# Mutating a nanobody against a bacterial YCII-related protein

The target was a bacterial YCII-related domain-containing protein.

Target sequence: MPDFMFVYHGGKPPESQEAIDKAMAAWGKWMQDHGPALTDAGNPVGMSKTVTSSGTTDNGGANPVSGYSIVSAADIAEACRIASSNPMVAGGGSVEVAEIVPISM

Starting nanobody, numbered sequentially along the chain: QVQLQESGGGLVQAGGSLRLSCAASGRTFFILLVGWFRQAPGKEREFVAAIKKYPDKTYDADSVKGRFAISRDNAKNTVYLQMNSLKPEDTAVYYCAASKSKRNYDREEAYDYWGQGTQVTVSS

The predicted pose of the binder on its target:
């Protein structure tokens, strides 16, 4: 069964303990609802930079990454259905869903 | 940053029982796998048991199947290893380990965080 990288973009940091608690509860529910598919819970990430042959830009340019997870699903359509209920979507961010292609070496 | 603290080790007669505890603190919300490994003097560290989260699923090494049982208390962020019918060959340092990934539960390379270990000695 293929693995998909969920790359989280954007979202707002919680501004209060109440907002933090609500966010953690939503993430817990999402992980429980999709537990069999969740291969790696991932991590949030800090500020990003994009490096090209012409230099370095802050915050991944226009669409900075904010975290990741790894999800197992039969196909990308199923992976996107799992992503659609992720707390990042309701919180104004997004989930980029990409199939991980294993390297046979 | 996850901290794991084992407890419950000690000296026990063959045929006896011990219950090991692994208390987790820090960023534990994303831990999906907790395992127990052991290392006897002069031997490589070996897998003993593991428990996955969402849903809870347990796995045991053949050498301990039917004698050891792993369980979890989510309210206390603690995983237990109940060891029954202990034998002298169970003598080892027992390590708790944790991972954000559910994969390769029986391989020590799969685990991101390790405790310091607790000694279990089974006398004949």

All structures and binding changes described here were computed predictions, not laboratory measurements.

## CDR2 and CDR3 at the target's helix and loop

The first candidate carried Y54I in CDR2, where tyrosine had rested against the target's helical Met31, Gln32 and Gly35. Predicted affinity fell, and the starting design remained the current lead. Isoleucine touched only the target's Gly35 and Pro36, and CDR3 lost contacts too, including its salt bridge. The broad ring probably covered the helix better than a short, branched side chain.

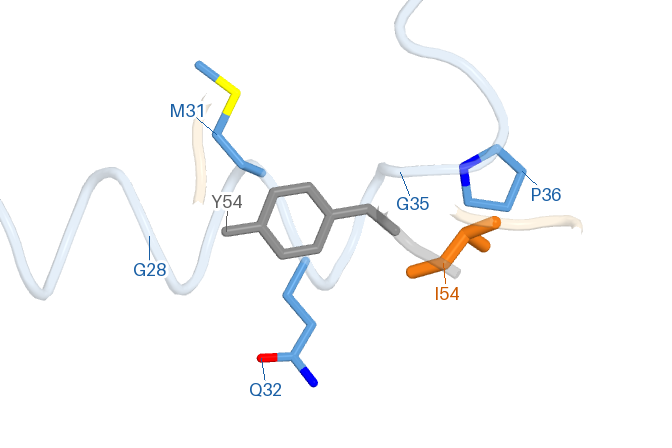
Y54I, with the old side chain in gray, the new one in orange and target residues, including Met31, Gln32, Gly35 and Pro36, in blue. In every panel, a dashed line is a polar contact in that particular model; the description keeps to bonds found in a majority of the models.

R103H replaced a CDR3 arginine that formed that salt bridge, with the target's Asp3, and leaned on its Thr39. The modelled interaction got weaker. Histidine kept the Thr39 contact but, being shorter and mostly uncharged, did not pair with Asp3, which may explain the decline.

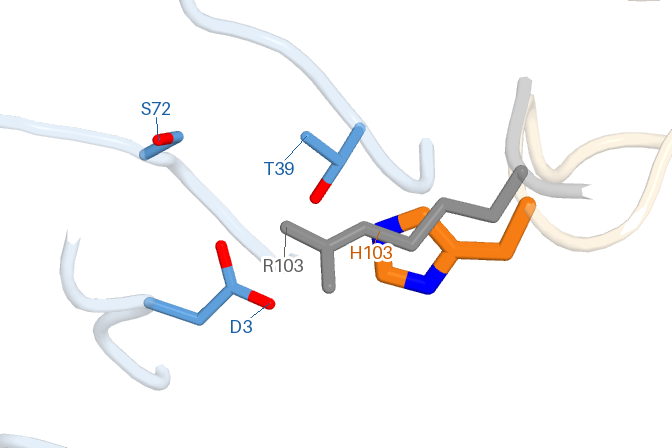
R103H with the target's Asp3, Thr39 and Ser72.

Ser101 in CDR3 hydrogen-bonded to the backbone of the target's Thr39 and touched its Asp40. The mutation S101Y was predicted to be deleterious. Tyrosine's contacts could not be reliably modelled, but a large ring plausibly did not fit where a small hydroxyl had approached the target's backbone.

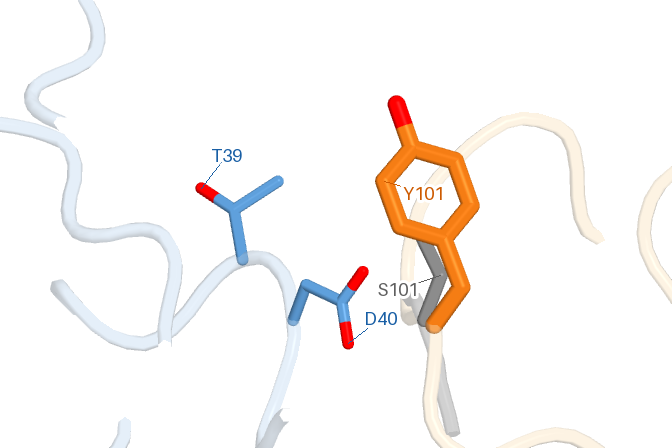
S101Y beside the target's Thr39 and Asp40.

## CDR1 and the hydrophobic patch

F30L altered a CDR1 phenylalanine lying against the target's Met31 and Ala41. Predicted affinity was about the same, and the mutation was not kept. Leucine held Met31 but not Ala41, while neighbouring contacts rearranged. A bulky aliphatic group apparently could stand in for the ring in this background.

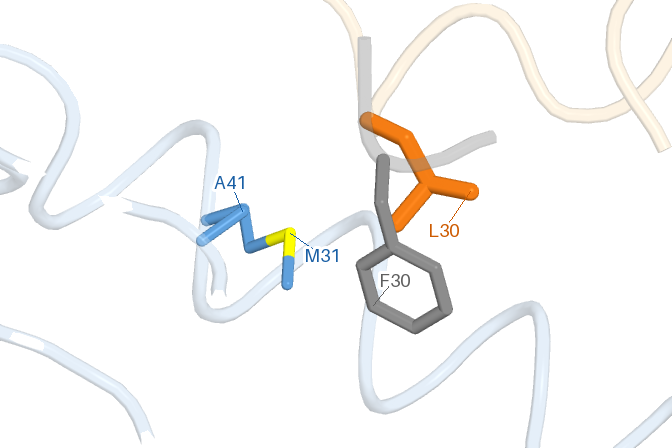
F30L with the target's Met31 and Ala41.

L32H+Y54W+R103Y changed all three CDRs. Leu32 had nestled against the target's Leu38, Asp40 and Ala41, Tyr54 had covered the helix around Met31, and Arg103 had paired with Asp3. The modelled interface deteriorated sharply, leaving no trustworthy binding geometry. A polar ring at a hydrophobic contact, added bulk or the lost charge could each have contributed.

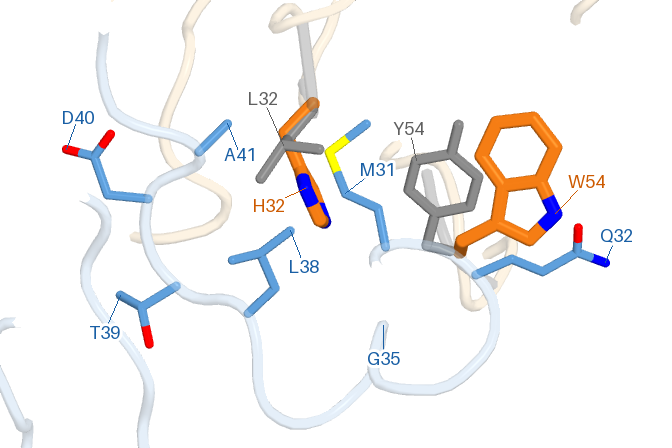
Y54W and L32H laid onto the earlier design's pose, near the target's Met31, Gln32, Gly35 and Leu38 to Ala41.

In F29L, the residue replaced was a CDR1 phenylalanine spread across the target's Met24, Trp27, Gly28 and Met31. Predicted affinity rose, and this candidate became the current lead. Leucine touched only Met24 and Met31, but the nanobody's Phe30 now reached the target's Trp27. The smaller side chain may have let its neighbour settle against the helix. The nanobody's Lys102 also gained a hydrogen bond to the backbone of the target's Leu38, although that bond had appeared in unimproved candidates too.

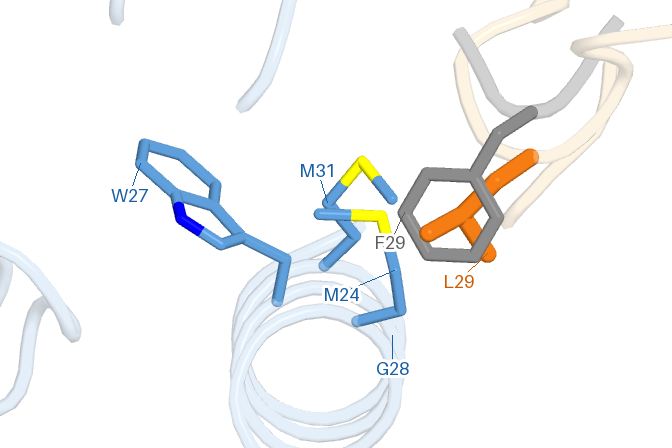
F29L against the target's Met24, Trp27, Gly28 and Met31.

On this Leu29 background, L32A shortened the CDR1 side chain contacting the target's Leu38, Asp40 and Ala41. Predicted affinity was far lower, and the nanobody could not be placed with confidence. A lone methyl group probably left too much space unfilled against the target's loop.

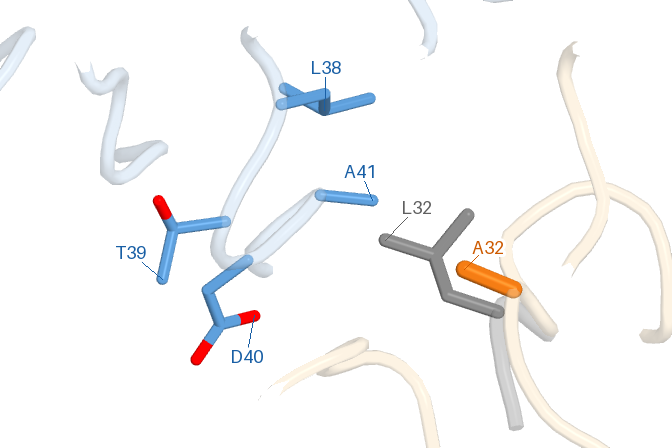
L32A with the target's Leu38, Thr39, Asp40 and Ala41.

F30M exchanged the ring that now touched the target's Trp27, Met31 and Ala41. The modelled interaction got weaker. Methionine retained Met31 and Ala41 but missed Trp27, and CDR3 lost hydrogen bonds to the target's Asn43 and Leu38. A slender, flexible chain may have filled this site less firmly than phenylalanine or leucine.

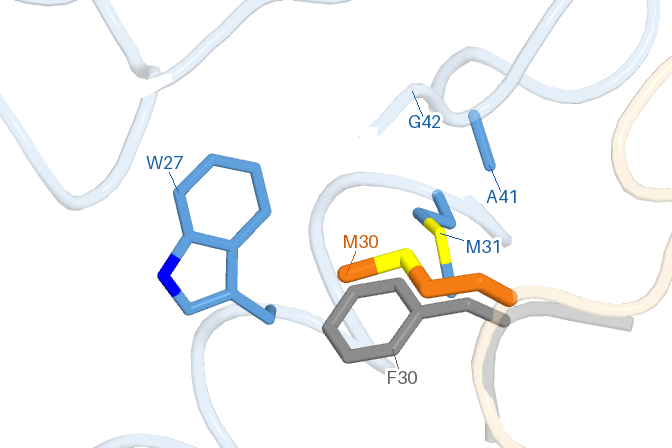
F30M among the target's Trp27, Met31, Ala41 and Gly42.

L32I put an isomer in place of the leucine lying against the target's Leu38, Asp40 and Ala41. It was predicted to be neutral and was not carried forward. Isoleucine gave up Asp40 but kept the hydrophobic partners, suggesting that nonpolar volume mattered more here than exact branching.

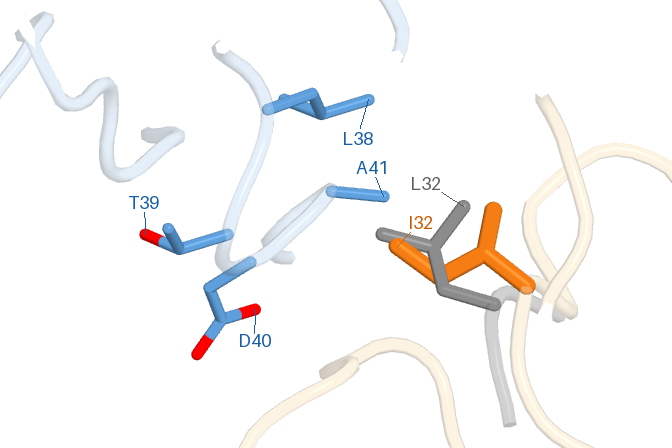
L32I beside the target's loop from Leu38 to Ala41.

## Around the CDR loops

The next candidate was L29R+K100H+K102D. Leu29 had touched the target's Met24 and Met31. In CDR3, Lys100 had hydrogen-bonded to the target's Ala41 and Asn43, and Lys102 to the backbone of its Gly35, Leu38 and Thr39. Predicted affinity fell steeply, and no reliable complex emerged. Arginine brought charge to a hydrophobic patch, and aspartate would be ill suited to backbone carbonyls, but the individual effects could not be separated.

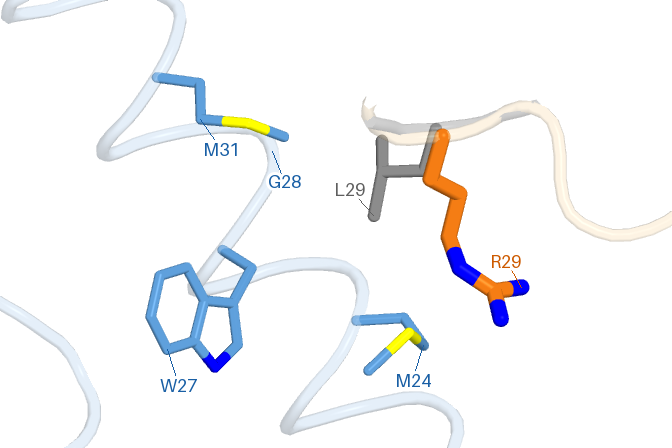
L29R laid onto the earlier design's pose, with the target's Met24, Trp27, Gly28 and Met31.

E108P changed a CDR3 glutamate that had no persistent contact with the target. Predicted affinity was essentially unchanged, so the current lead stood. Proline also stayed clear of the target, and the nanobody's Leu29 picked up the target's Gly28. The position probably lay too far from the interface to matter much.

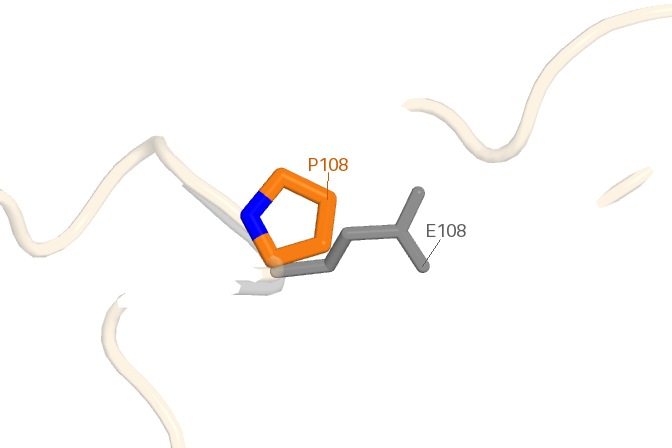
E108P, with no target residue near enough to be drawn.

L29V+F30G+P55A replaced Leu29, which met the target's Met24 and Met31; Phe30, which met its Trp27, Met31 and Ala41; and CDR2's Pro55, which met its Pro36. The modelled interface deteriorated greatly. Valine touched Met24 and Gly28, glycine only grazed Met31 and Ala41, and alanine made no lasting contact. New CDR3 hydrogen bonds to the target's backbone did not compensate, probably because so much hydrophobic surface had been removed at once.

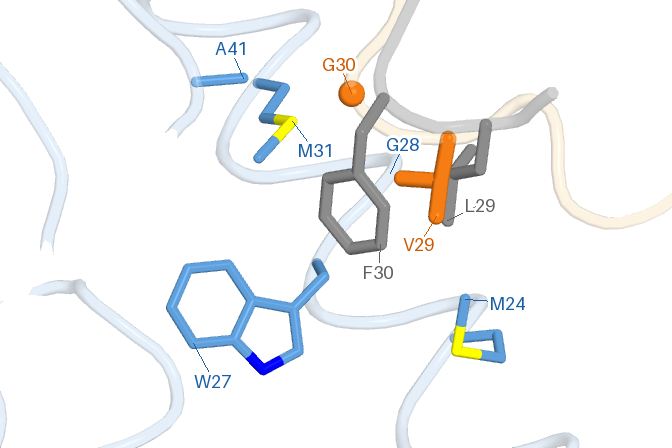
L29V and F30G with the target's Met24, Trp27, Gly28, Met31 and Ala41.

## The CDR3 lysines and the target's backbone

Lys102 bonded to the backbone of the target's Gly35 and Leu38 near the helix end, and paired main chain to main chain with its Thr39. With K102Q, predicted affinity was lower. Glutamine preserved all these hydrogen bonds, so the contacts did not explain the result. Possibly a positive charge suited the carbonyls at a helix end better than a neutral amide.

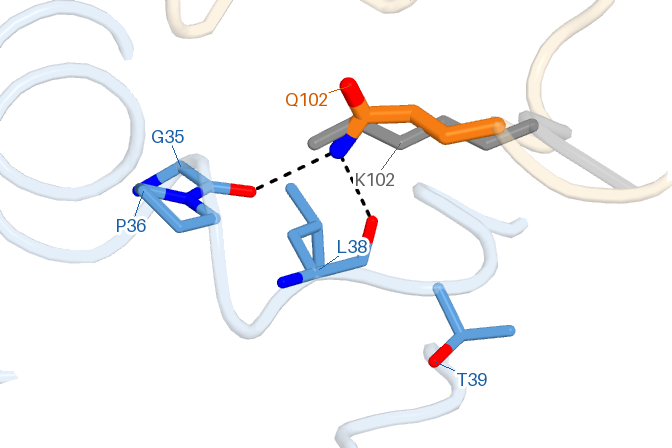
K102Q with the target's Gly35, Pro36, Leu38 and Thr39.

K100L replaced the lysine whose main chain paired with the target's Ala41 and which also touched and hydrogen-bonded to its Asn43. The mutation was predicted to be deleterious. The main-chain bond survived, but the Asn43 contacts vanished, probably because leucine's side chain cannot donate a hydrogen bond.

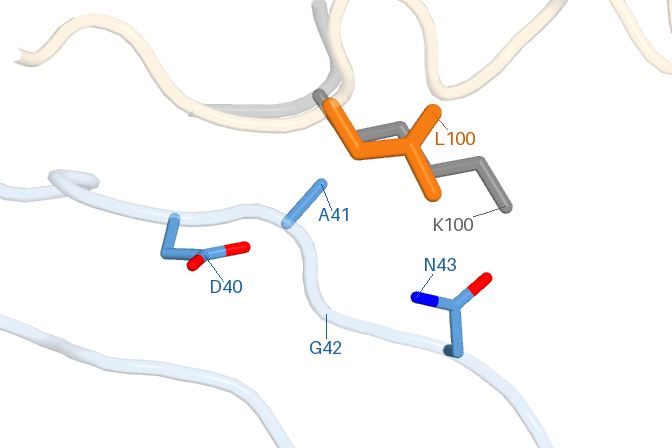
K100L alongside the target's Asp40, Ala41, Gly42 and Asn43.

K102L made the same exchange at the lysine bonded to the target's Gly35, Leu38 and Thr39. The modelled interaction got much weaker, and the binding position became uncertain. Unlike glutamine, leucine offered no side-chain donor, which likely left the target's carbonyls without a partner.

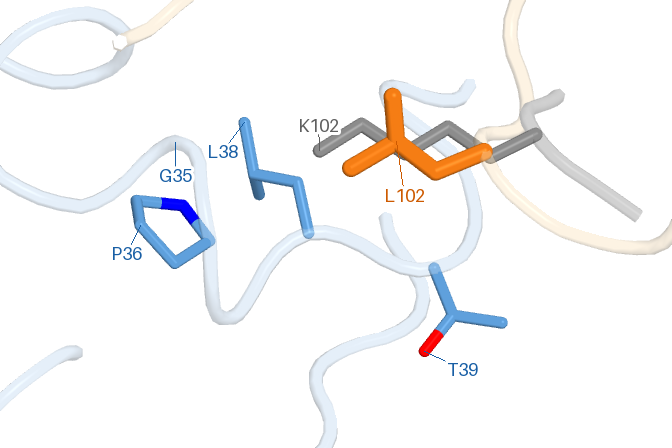
K102L near the target's Gly35, Pro36, Leu38 and Thr39.

## CDR1 and CDR2 along the helix

F30A removed the ring set against the target's Trp27, Met31 and Ala41. Predicted affinity fell sharply, with no dependable model of the complex. Together with the leucine and methionine results, this suggested that position 30 needed substantial hydrophobic bulk.

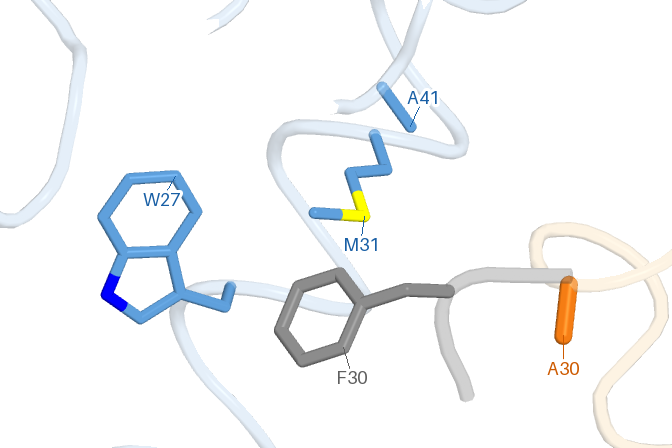
F30A with the target's Trp27, Met31 and Ala41.

P55E altered the CDR2 proline resting on the target's Pro36. The modelled interface improved, making this candidate the current lead. Glutamate still touched Pro36 and formed no salt bridge. Elsewhere, the nanobody's Leu29 gained the target's Trp27 and Gly28, and its Lys100 bonded to the backbone of the target's Gly42. Releasing proline's constraint may have let the nanobody seat differently, though the local contact offered no explanation.

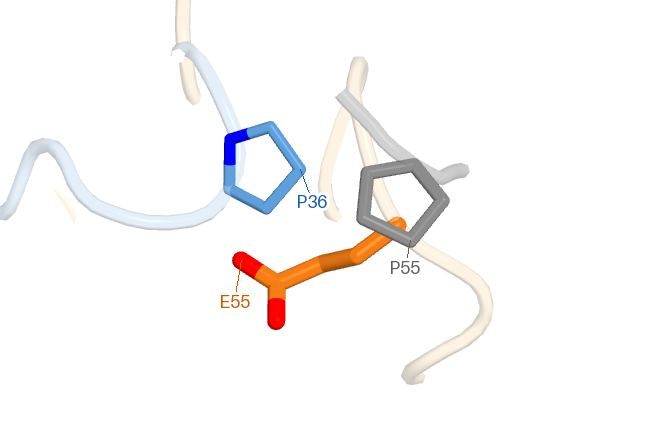
P55E next to the target's Pro36.

K52N+K53Q+D56P, added to F29L+P55E, changed CDR2 residues that had no stable contact with the target. Predicted affinity was higher, and all three mutations were kept. The new residues made no stable contact either, so any effect was presumably indirect, perhaps through loop shape or reduced positive charge near an acidic target. None could be credited individually.

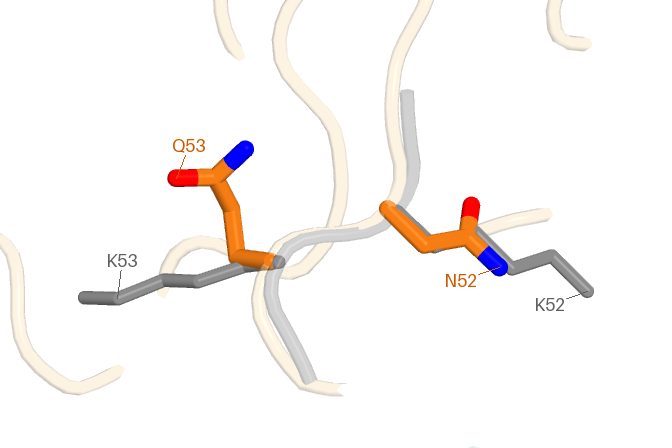
K52N and K53Q, with no target residue close enough to be drawn.

## The resulting nanobody

The best design overall carried F29L+K52N+K53Q+P55E+D56P. Its predicted affinity was far higher than that of the starting design, and its interface was modelled with confidence.

Final sequence: QVQLQESGGGLVQAGGSLRLSCAASGRTLFILLVGWFRQAPGKEREFVAAINQYEPKTYDADSVKGRFAISRDNAKNTVYLQMNSLKPEDTAVYYCAASKSKRNYDREEAYDYWGQGTQVTVSS

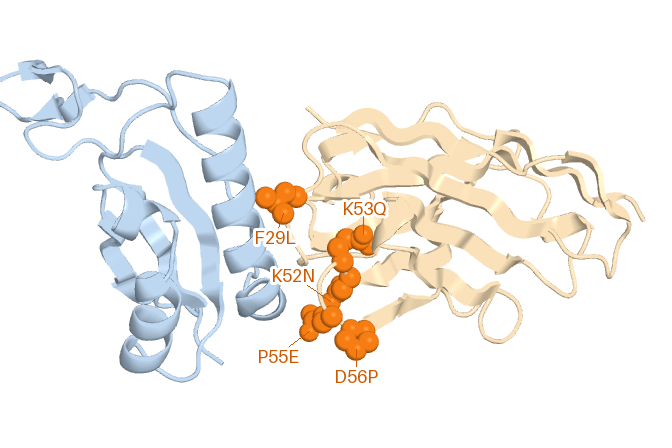
The whole final complex, with the target in pale blue, the nanobody in pale orange and side chains that differ from the start as orange spheres.

## What this target wants from a binder

The predictions favored hydrophobic CDR1 side chains over the target's Trp27, Met31, Leu38 and Ala41. Leucine was preferred to phenylalanine at nanobody position 29. Position 30 needed bulk, from phenylalanine or, in the starting background, leucine. Position 32 accepted leucine or isoleucine.

Along the target's backbone from Pro36 to Asn43, the predictions favored polar CDR3 residues: a small serine at 101 and lysines at 100 and 102, which added side-chain donors to the main-chain pairing. Arginine was preferred to histidine at 103, although its salt bridge to the target's Asp3 was absent from the final model and so seemed dispensable.

In CDR2, they favored tyrosine at 54 against the helix, glutamate over proline at 55 and, as a group, Asn52, Gln53 and Pro56 outside the direct interface. The clearest things to avoid were alanine at 30 or 32, leucine in place of either contacting CDR3 lysine, and a large ring at 101.